# Fitting a helical minibinder to a DUF2505 family protein

The surface covered by the binder was largely hydrophobic, formed from helices, strands and loops of the target and bordered by positive charges. The target was a DUF2505 family protein from Myxococcia, or possibly one domain of it, and the binder was an 81-residue protein with three helices.

Target sequence: MQFEIVHTLPADPDTVMRVMQERAYYEYLQQHHPDVDRIEMLSLEDRGATVQRRVHYQPKPIIKSVGPKKVPPEAMAWVEESTLDKAARRLTFRNVPVKDWVQERMSNSGTIELRDAGGGQTRRVVSGELKIRFPLLGAIAERVVYGKAKEILDGEARLFAEYLKTRG

Starting binder sequence: MSIEEELEEILKKASNLARAAEKEIKKNGSLPEAQTKELEEFIEGYQFISIYFGPGEHNSPLAKRLKKLYKKFEKLLKKAQ

The predicted pose of the binder on its target:
């Protein structure tokens, strides 16, 4: 499944890019995002032209039954591994599931572009591919996971605006 | 093809797998290895999908149809043992 998610953020692209490198922003997301239990910047490595980032995401576990097995919270968790190109204002990412059996079935990667939208605003374009490898249910699984991921990303976009009010 | 038409086609294929497996078990008392694998892959796929359903989504038409097929596939595997 290919996807594209677009938000207009109330800051210029350089400000948005700086906020994406702030540990305090991810702490703010963790405290305020209703759909996640954990958002933690594991590492940030500034190499000058590029910045490498690893961010742990733990969605709030709300599924109670999976046939005979209980759903461990970590089954939904992933680490976002990303490289930000500062001059291009473009980030490439790969989302790595924490559980090996999830990683065997699912791959997700793409790009985030920060485009000047005028008026001190940014058009953030998140695009990429989500692949879920089940013979019959793969396409359904892709749509279900995408819907959840989009809800989390939409919430992040709203919290970005609120974070800016507290940052100044 | 629309997203809704594609989902309906997938669910129809899953229903056909269940009917074919049911007929095979009734006739021969067991399932060929290939059909057993198809049922097992569906069960695993449902278990994967269900971890992403929110509270309201468990009662959606899609979630209900998948759960019904999942339960039927589990019963067929037990009968085939």
């Amino acid at each position: 499944m290919q996807f594209e998610i677009v938000h207009t953020l109330p800051a210029d692209p350089d400000t948005v890019m700086r906020v994406m490198q702030e540990r305090a922003y991810y702490e703010y997301l963790q405290q305020h995002h209703p759909d996640v239990d954990r958002i933690e910047m594991l590492s940030l490595e500034d190499r000058g032209a590029t910045v490498q980032r690893r961010v742990h995401y733990q969605p709030k576990p709300i599924i109670k039954s999976v046939g005979p097995k209980k759903v461990p919270p970590e089954a939904m968790a992933w680490v976002e591994e990303s490289t930000l190109d500062k001059a291009a204002r473009r980030l490439t990412f790969r989302n790595v599931p924490v559980k090996d059996w999830v990683q065997e079935r699912m791959s997700n990667s793409g790009t985030i572009e920060l485009r000047d939208a005028g008026g001190g605003q940014t058009r953030r374009v998140v695009s990429g591919e989500l692949k879920i490898r089940f013979p019959l249910l793969g396409a359904i699984a892709e749509r279900v996971v995408y819907g959840k991921a989009k809800e989390i990303l939409d919430g992040e976009a709203r919290l970005f605006a609120e974070y800016l009010k507290t940052r100044g | 093809m629309s997203i809704e038409e594609e989902l309906e086609e997938i669910l129809k294929k899953a229903s056909n797998l269940a009917r074919a497996a049911e007929k095979e078990i009734k006739k021969n008392g067991s399932l060929p290895e290939a059909q057993t694998k198809e049922l097992e892959e569906f069960i695993e796929g449902y278990q994967f999908i269900s971890i992403y359903f929110g509270p309201g989504e468990h009662n959606s038409p899609l979630a209900k149809r998948l759960k019904k097929l999942y339960k039927k596939f589990e019963k067929l595997l037990k009968k085939a043992q």

All structures and binding outcomes here were computed, and no affinity was measured. Each step mutated the best design so far and was compared with it.

## 1. Position 42

With alanine in place of Phe42, the binder was predicted to bind worse. This ring in the second helix had rested against target Leu137, whereas alanine only grazed Leu136 and Leu137. Binder Lys13 also lost contact with target Leu136. A methyl group was probably too small to cover these leucines, and the mutation was dropped.

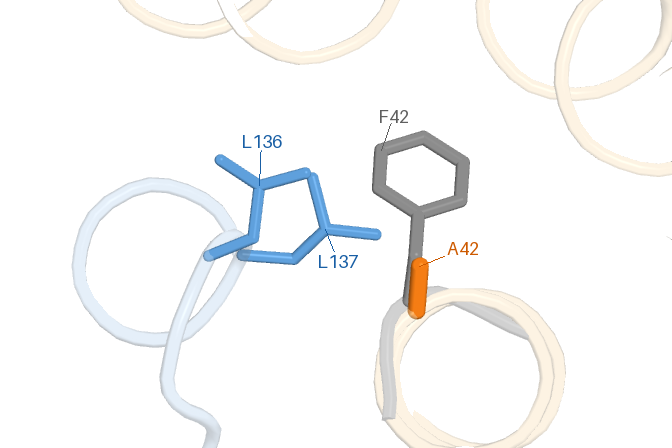
Alanine (orange) in place of Phe42 (gray), with target Leu136 and Leu137 in blue. Each close-up shows one of several predicted models, with close polar atoms joined by dashes; the text goes by what most predictions agree on, which may be fewer bonds.

## 2. Position 70

When alanine was introduced in place of Tyr70, predicted binding was essentially unchanged. The tyrosine, in the third helix, had lain against target Gly67, and alanine made no lasting contact. That loop contact apparently contributed little, but with nothing gained, Tyr70 stayed.

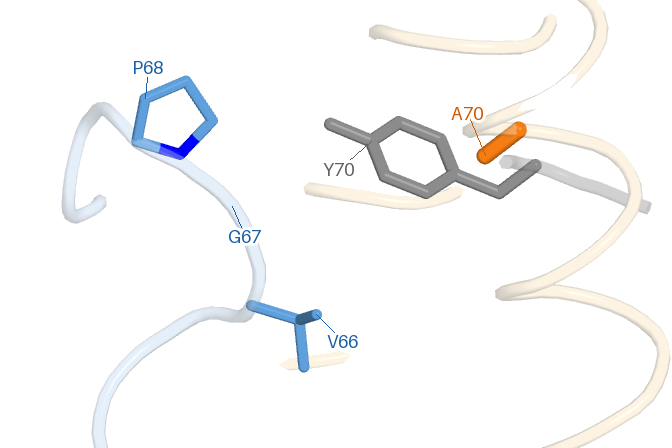
Alanine in place of Tyr70, near target Val66, Gly67 and Pro68.

## 3. Position 48

The variant with isoleucine in place of Phe48 suffered a large loss of predicted affinity. From the second helix, the ring had reached target Trp101, Val102, Met106, Ile132, Phe134 and Ala141. Isoleucine retained only Trp101 and Phe134. Although equally nonpolar, the shorter, branched side chain seemed unable to fill this pocket. New contacts by neighboring binder residues did not compensate, and Phe48 was kept.

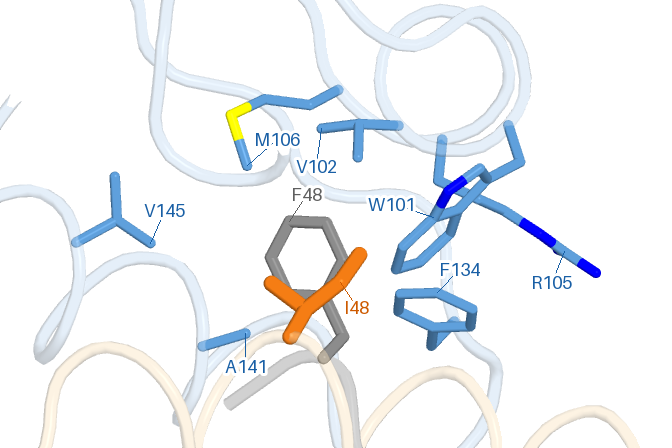
Isoleucine in place of Phe48, among target residues including Trp101, Val102, Met106 and Phe134.

## 4. Positions 44, 50 and 55

For leucine in place of Glu44, glutamate in place of Ser50 and aspartate in place of Pro55, predicted affinity was about the same. In the second helix, Leu44 gave up a salt bridge to target Arg105 but lay against Trp101 and Phe134, while Glu50 met target Val66. In the following loop, Asp55 traded contact with target Ile62 for a salt bridge to Lys64. Gains and losses may have cancelled, and none of the mutations was adopted.

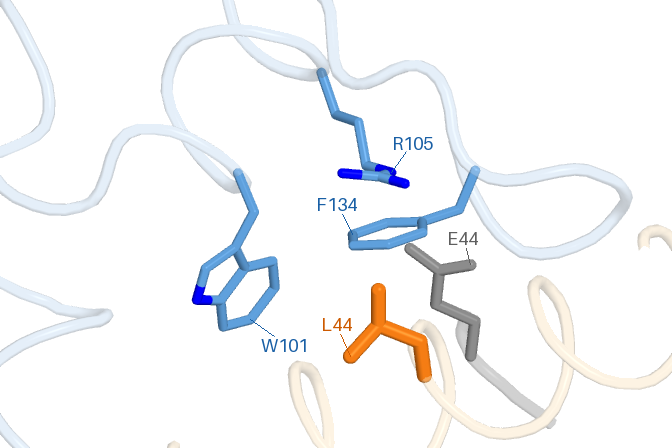
Leucine in place of Glu44, beside target Trp101, Arg105 and Phe134.

## 5. Position 66

With arginine in place of Leu66, the binder ended up binding worse in the prediction. The leucine, in the third helix, had packed against target Ile140. Arginine made no steady contact, and binder Ile49 lost Ile140 as well. A charged side chain was probably a poor partner for this nonpolar patch, so leucine remained.

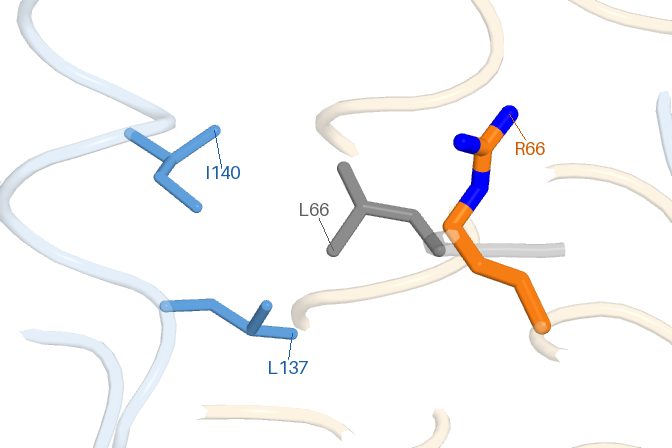
Arginine in place of Leu66, near target Leu137 and Ile140.

## 6. Position 53

When leucine was introduced in place of Phe53, predicted binding improved. Both side chains, in the loop after the second helix, touched target Val144, so the contacts alone did not explain the gain. Nearby, binder Ile51 gained target Trp101, although binder Phe48 lost target Ala141 and binder Glu57 approached the like-charged target Glu151. The smaller side chain may have let the binder settle more comfortably. This became the best design so far.

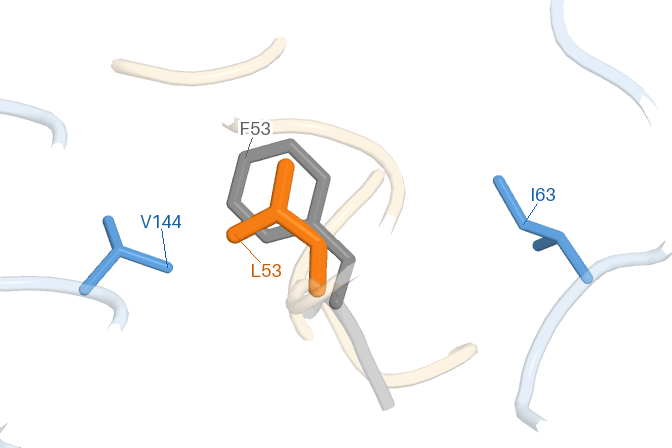
Leucine in place of Phe53, with target Ile63 and Val144.

## 7. Positions 44, 51 and 57

The variant with isoleucine in place of Glu44, tyrosine in place of Ile51 and leucine in place of Glu57 lost predicted affinity. Ile44 exchanged the salt bridge to target Arg105 for packing against Val71 and Trp101. Ile51, in the second helix, had nestled among target Val71, Ala75, Met76 and Trp101. Tyrosine instead lay along the target loop at Ser65, Pro72 and Pro73, with hydrogen bonds to the loop's backbone. Leu57 removed the like-charge pairing but formed no steady contact.

The new hydrogen bonds may not have repaid the lost packing, though no single mutation could be blamed. All were discarded.

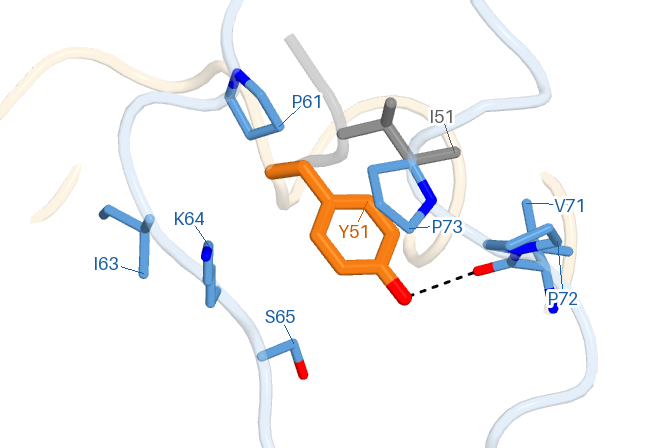
Tyrosine in place of Ile51, beside target loop residues including Ile63, Ser65, Val71, Pro72 and Pro73.

## 8. Position 2

For threonine in place of Ser2, predicted affinity was essentially unaltered. Neither residue, at the binder's amino terminus, made steady contact with the target, so the extra methyl group presumably had nothing to act on. Serine stayed.

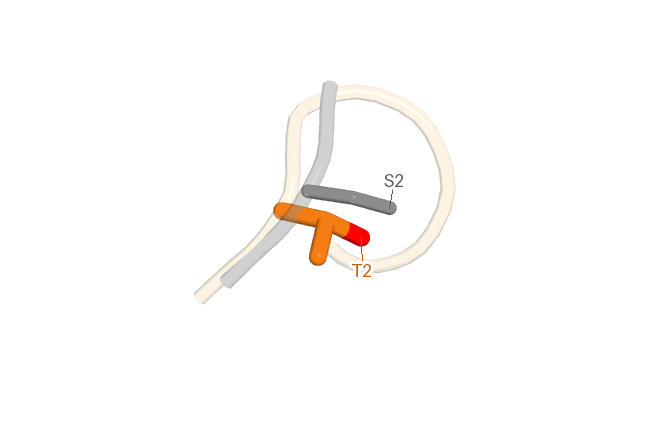
Threonine in place of Ser2, with no target residue close enough to be drawn.

## 9. Position 6

With leucine in place of Glu6, the binder was expected to bind about as well as before. This glutamate in the first helix had paired with target Arg143 in the starting design, but by now only brushed Ala139. Leucine packed against both, while binder Leu7 lost target Ile140. The exchange appeared even and was not kept.

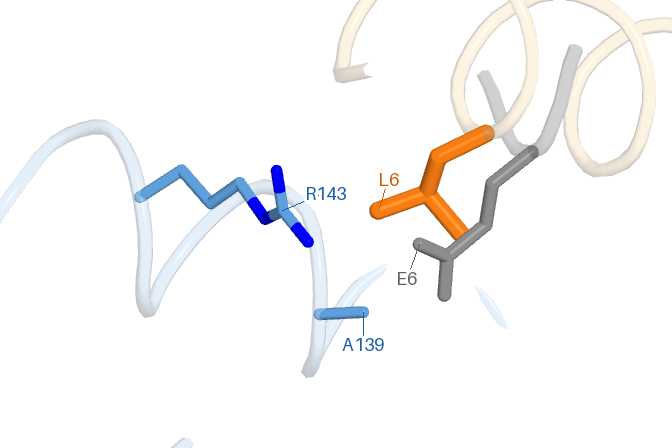
Leucine in place of Glu6, beside target Ala139 and Arg143.

## 10. Position 50

When glutamate was introduced in place of Ser50, this time alone, predicted binding hardly changed. Position 50 and binder Gln47 both lost contact with target Val66, while binder Glu57 gained a salt bridge to target Lys148. As in step 4, a charge here seemed tolerated but brought no evident benefit, and serine remained.

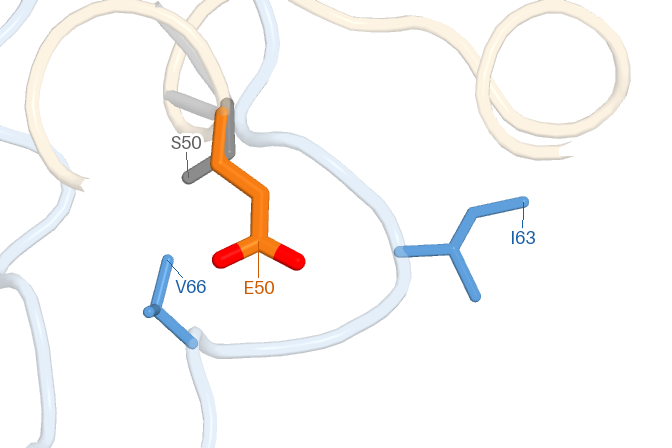
Glutamate in place of Ser50, near target Ile63 and Val66.

## 11. Positions 7, 42 and 53

The variant with phenylalanine in place of Leu7, tryptophan in place of Phe42 and phenylalanine in place of Leu53 lost affinity in the prediction. Phe7, in the first helix, kept target Ile140 and added Arg143. Trp42 covered target Leu136 as well as Leu137, and Phe53 still met target Val144, but binder Ile51 lost target Trp101. Reversing step 6 plausibly contributed to the loss, leaving the other mutations' effects uncertain. The larger rings were not adopted.

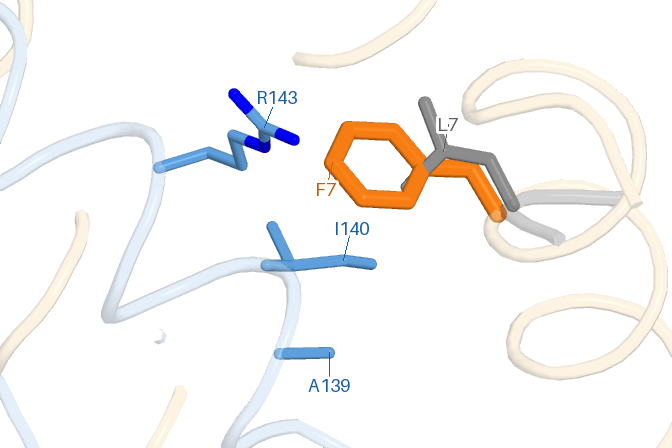
Phenylalanine in place of Leu7, with target Ala139, Ile140 and Arg143.

## 12. Position 3

For leucine in place of Ile3, computed affinity was about the same. Both isomers, at the start of the first helix, leaned on target Arg143. The branching of the side chain apparently mattered little, and isoleucine stayed.

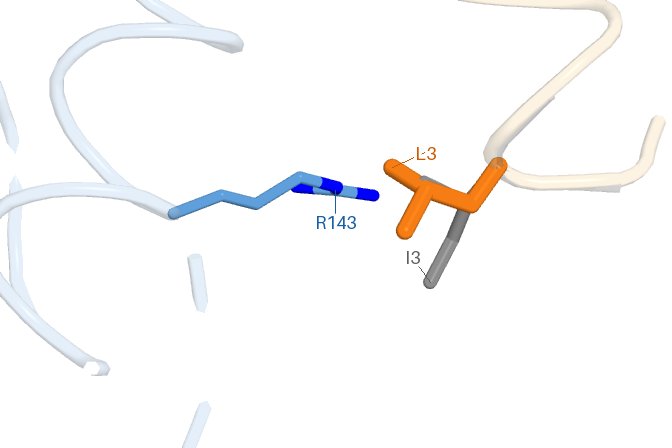
Leucine in place of Ile3, beside target Arg143.

## 13. Positions 7, 50 and 53

With threonine in place of Leu7, phenylalanine in place of Ser50 and isoleucine in place of Leu53, the binder was predicted to bind better. Thr7 traded packing against target Ile140 for a hydrogen bond to Arg143. Phe50 offered target Val66 a broader nonpolar face, and Ile53 kept target Val144. Binder Glu57 also no longer sat close to target Glu151. Any of these changes could have helped, and the mutations were carried forward together as the best design so far.

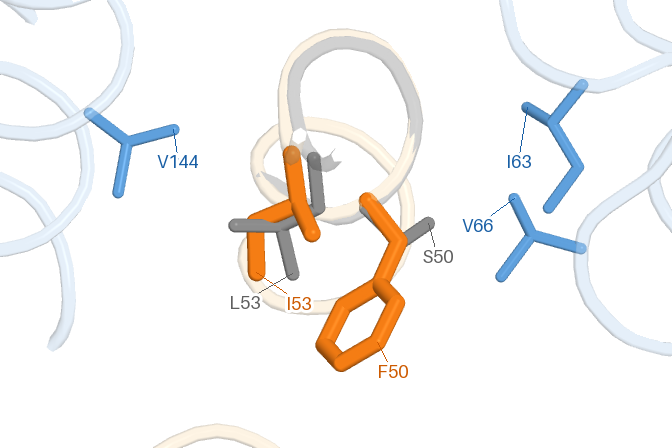
Isoleucine in place of Leu53 and phenylalanine in place of Ser50, with target Ile63, Val66 and Val144.

## 14. Positions 38, 52 and 55

When threonine was introduced in place of Glu38, glutamine in place of Tyr52 and aspartate in place of Pro55, predicted binding weakened. Position 38, in the second helix, had no steady target contact either way, and Asp55 still touched target Ile62. Tyr52, at the end of that helix, had spanned target Met76 and Val145, but glutamine reached only Val145. Loss of the ring was a plausible cause, though it was not tested alone. The set was dropped.

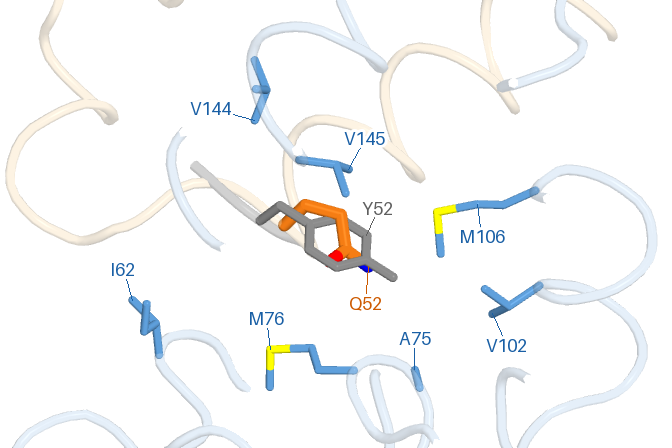
Glutamine in place of Tyr52, among target residues including Met76, Val144 and Val145.

## 15. Position 3

The variant with alanine in place of Ile3 roughly kept its predicted affinity. Even a methyl group still touched target Arg143, suggesting, with step 12, that this position demanded little. Isoleucine was retained.

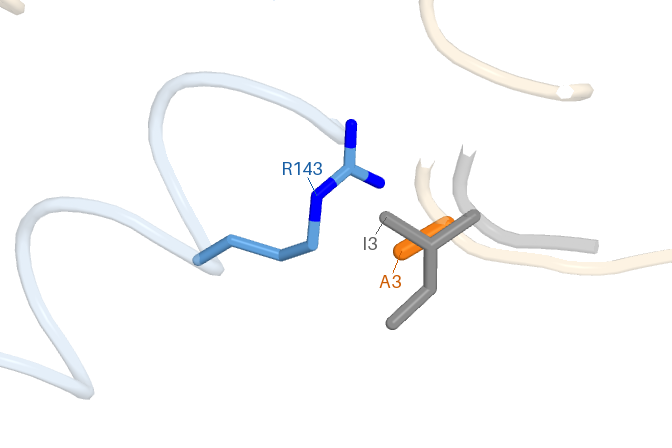
Alanine in place of Ile3, beside target Arg143.

## The resulting design and its lessons

The best design overall came from step 13 and carried Thr7, Phe50 and Ile53. It was predicted to bind better than the starting design, and its interface was modelled with confidence.

Final binder sequence: MSIEEETEEILKKASNLARAAEKEIKKNGSLPEAQTKELEEFIEGYQFIFIYIGPGEHNSPLAKRLKKLYKKFEKLLKKAQ

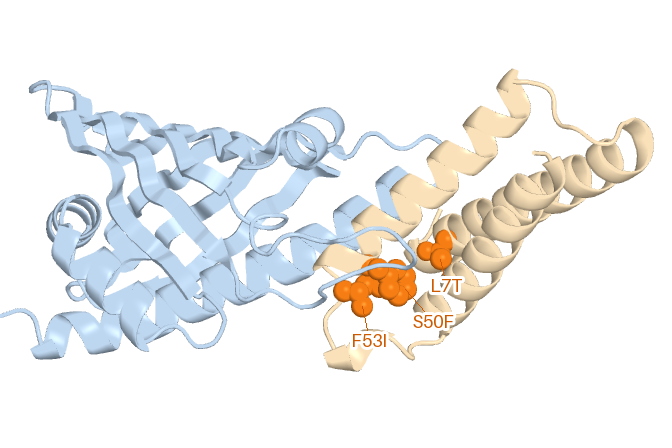
The final complex, with the target in pale blue, the binder in pale orange and side chains that differ from the start as orange spheres.

The predictions favored a hydrophobic interface centered on the binder's second helix. The clearest need was for Phe48, whose ring filled the pocket around target Val102, Met106, Ile132 and Phe134. They also favored a large nonpolar side chain at position 42 against target Leu137, leucine at 66 toward the Ile140 patch, and an aliphatic residue at 53 against target Val144. Support for Ile51 and Tyr52 around target Met76, Phe50 on target Val66, and Thr7 on target Arg143 came only from combined mutations.

At the edge, binder Glu6 paired with target Arg143, and binder Glu41 and Glu44 with target Arg105, but no step established that these salt bridges were essential. Binder positions 2, 3 and 70 tolerated the changes tried. The predictions argued against shrinking Phe42 or Phe48, placing arginine at 66, restoring phenylalanine at 53, or assuming that a bulkier side chain with more contacts would bind more tightly.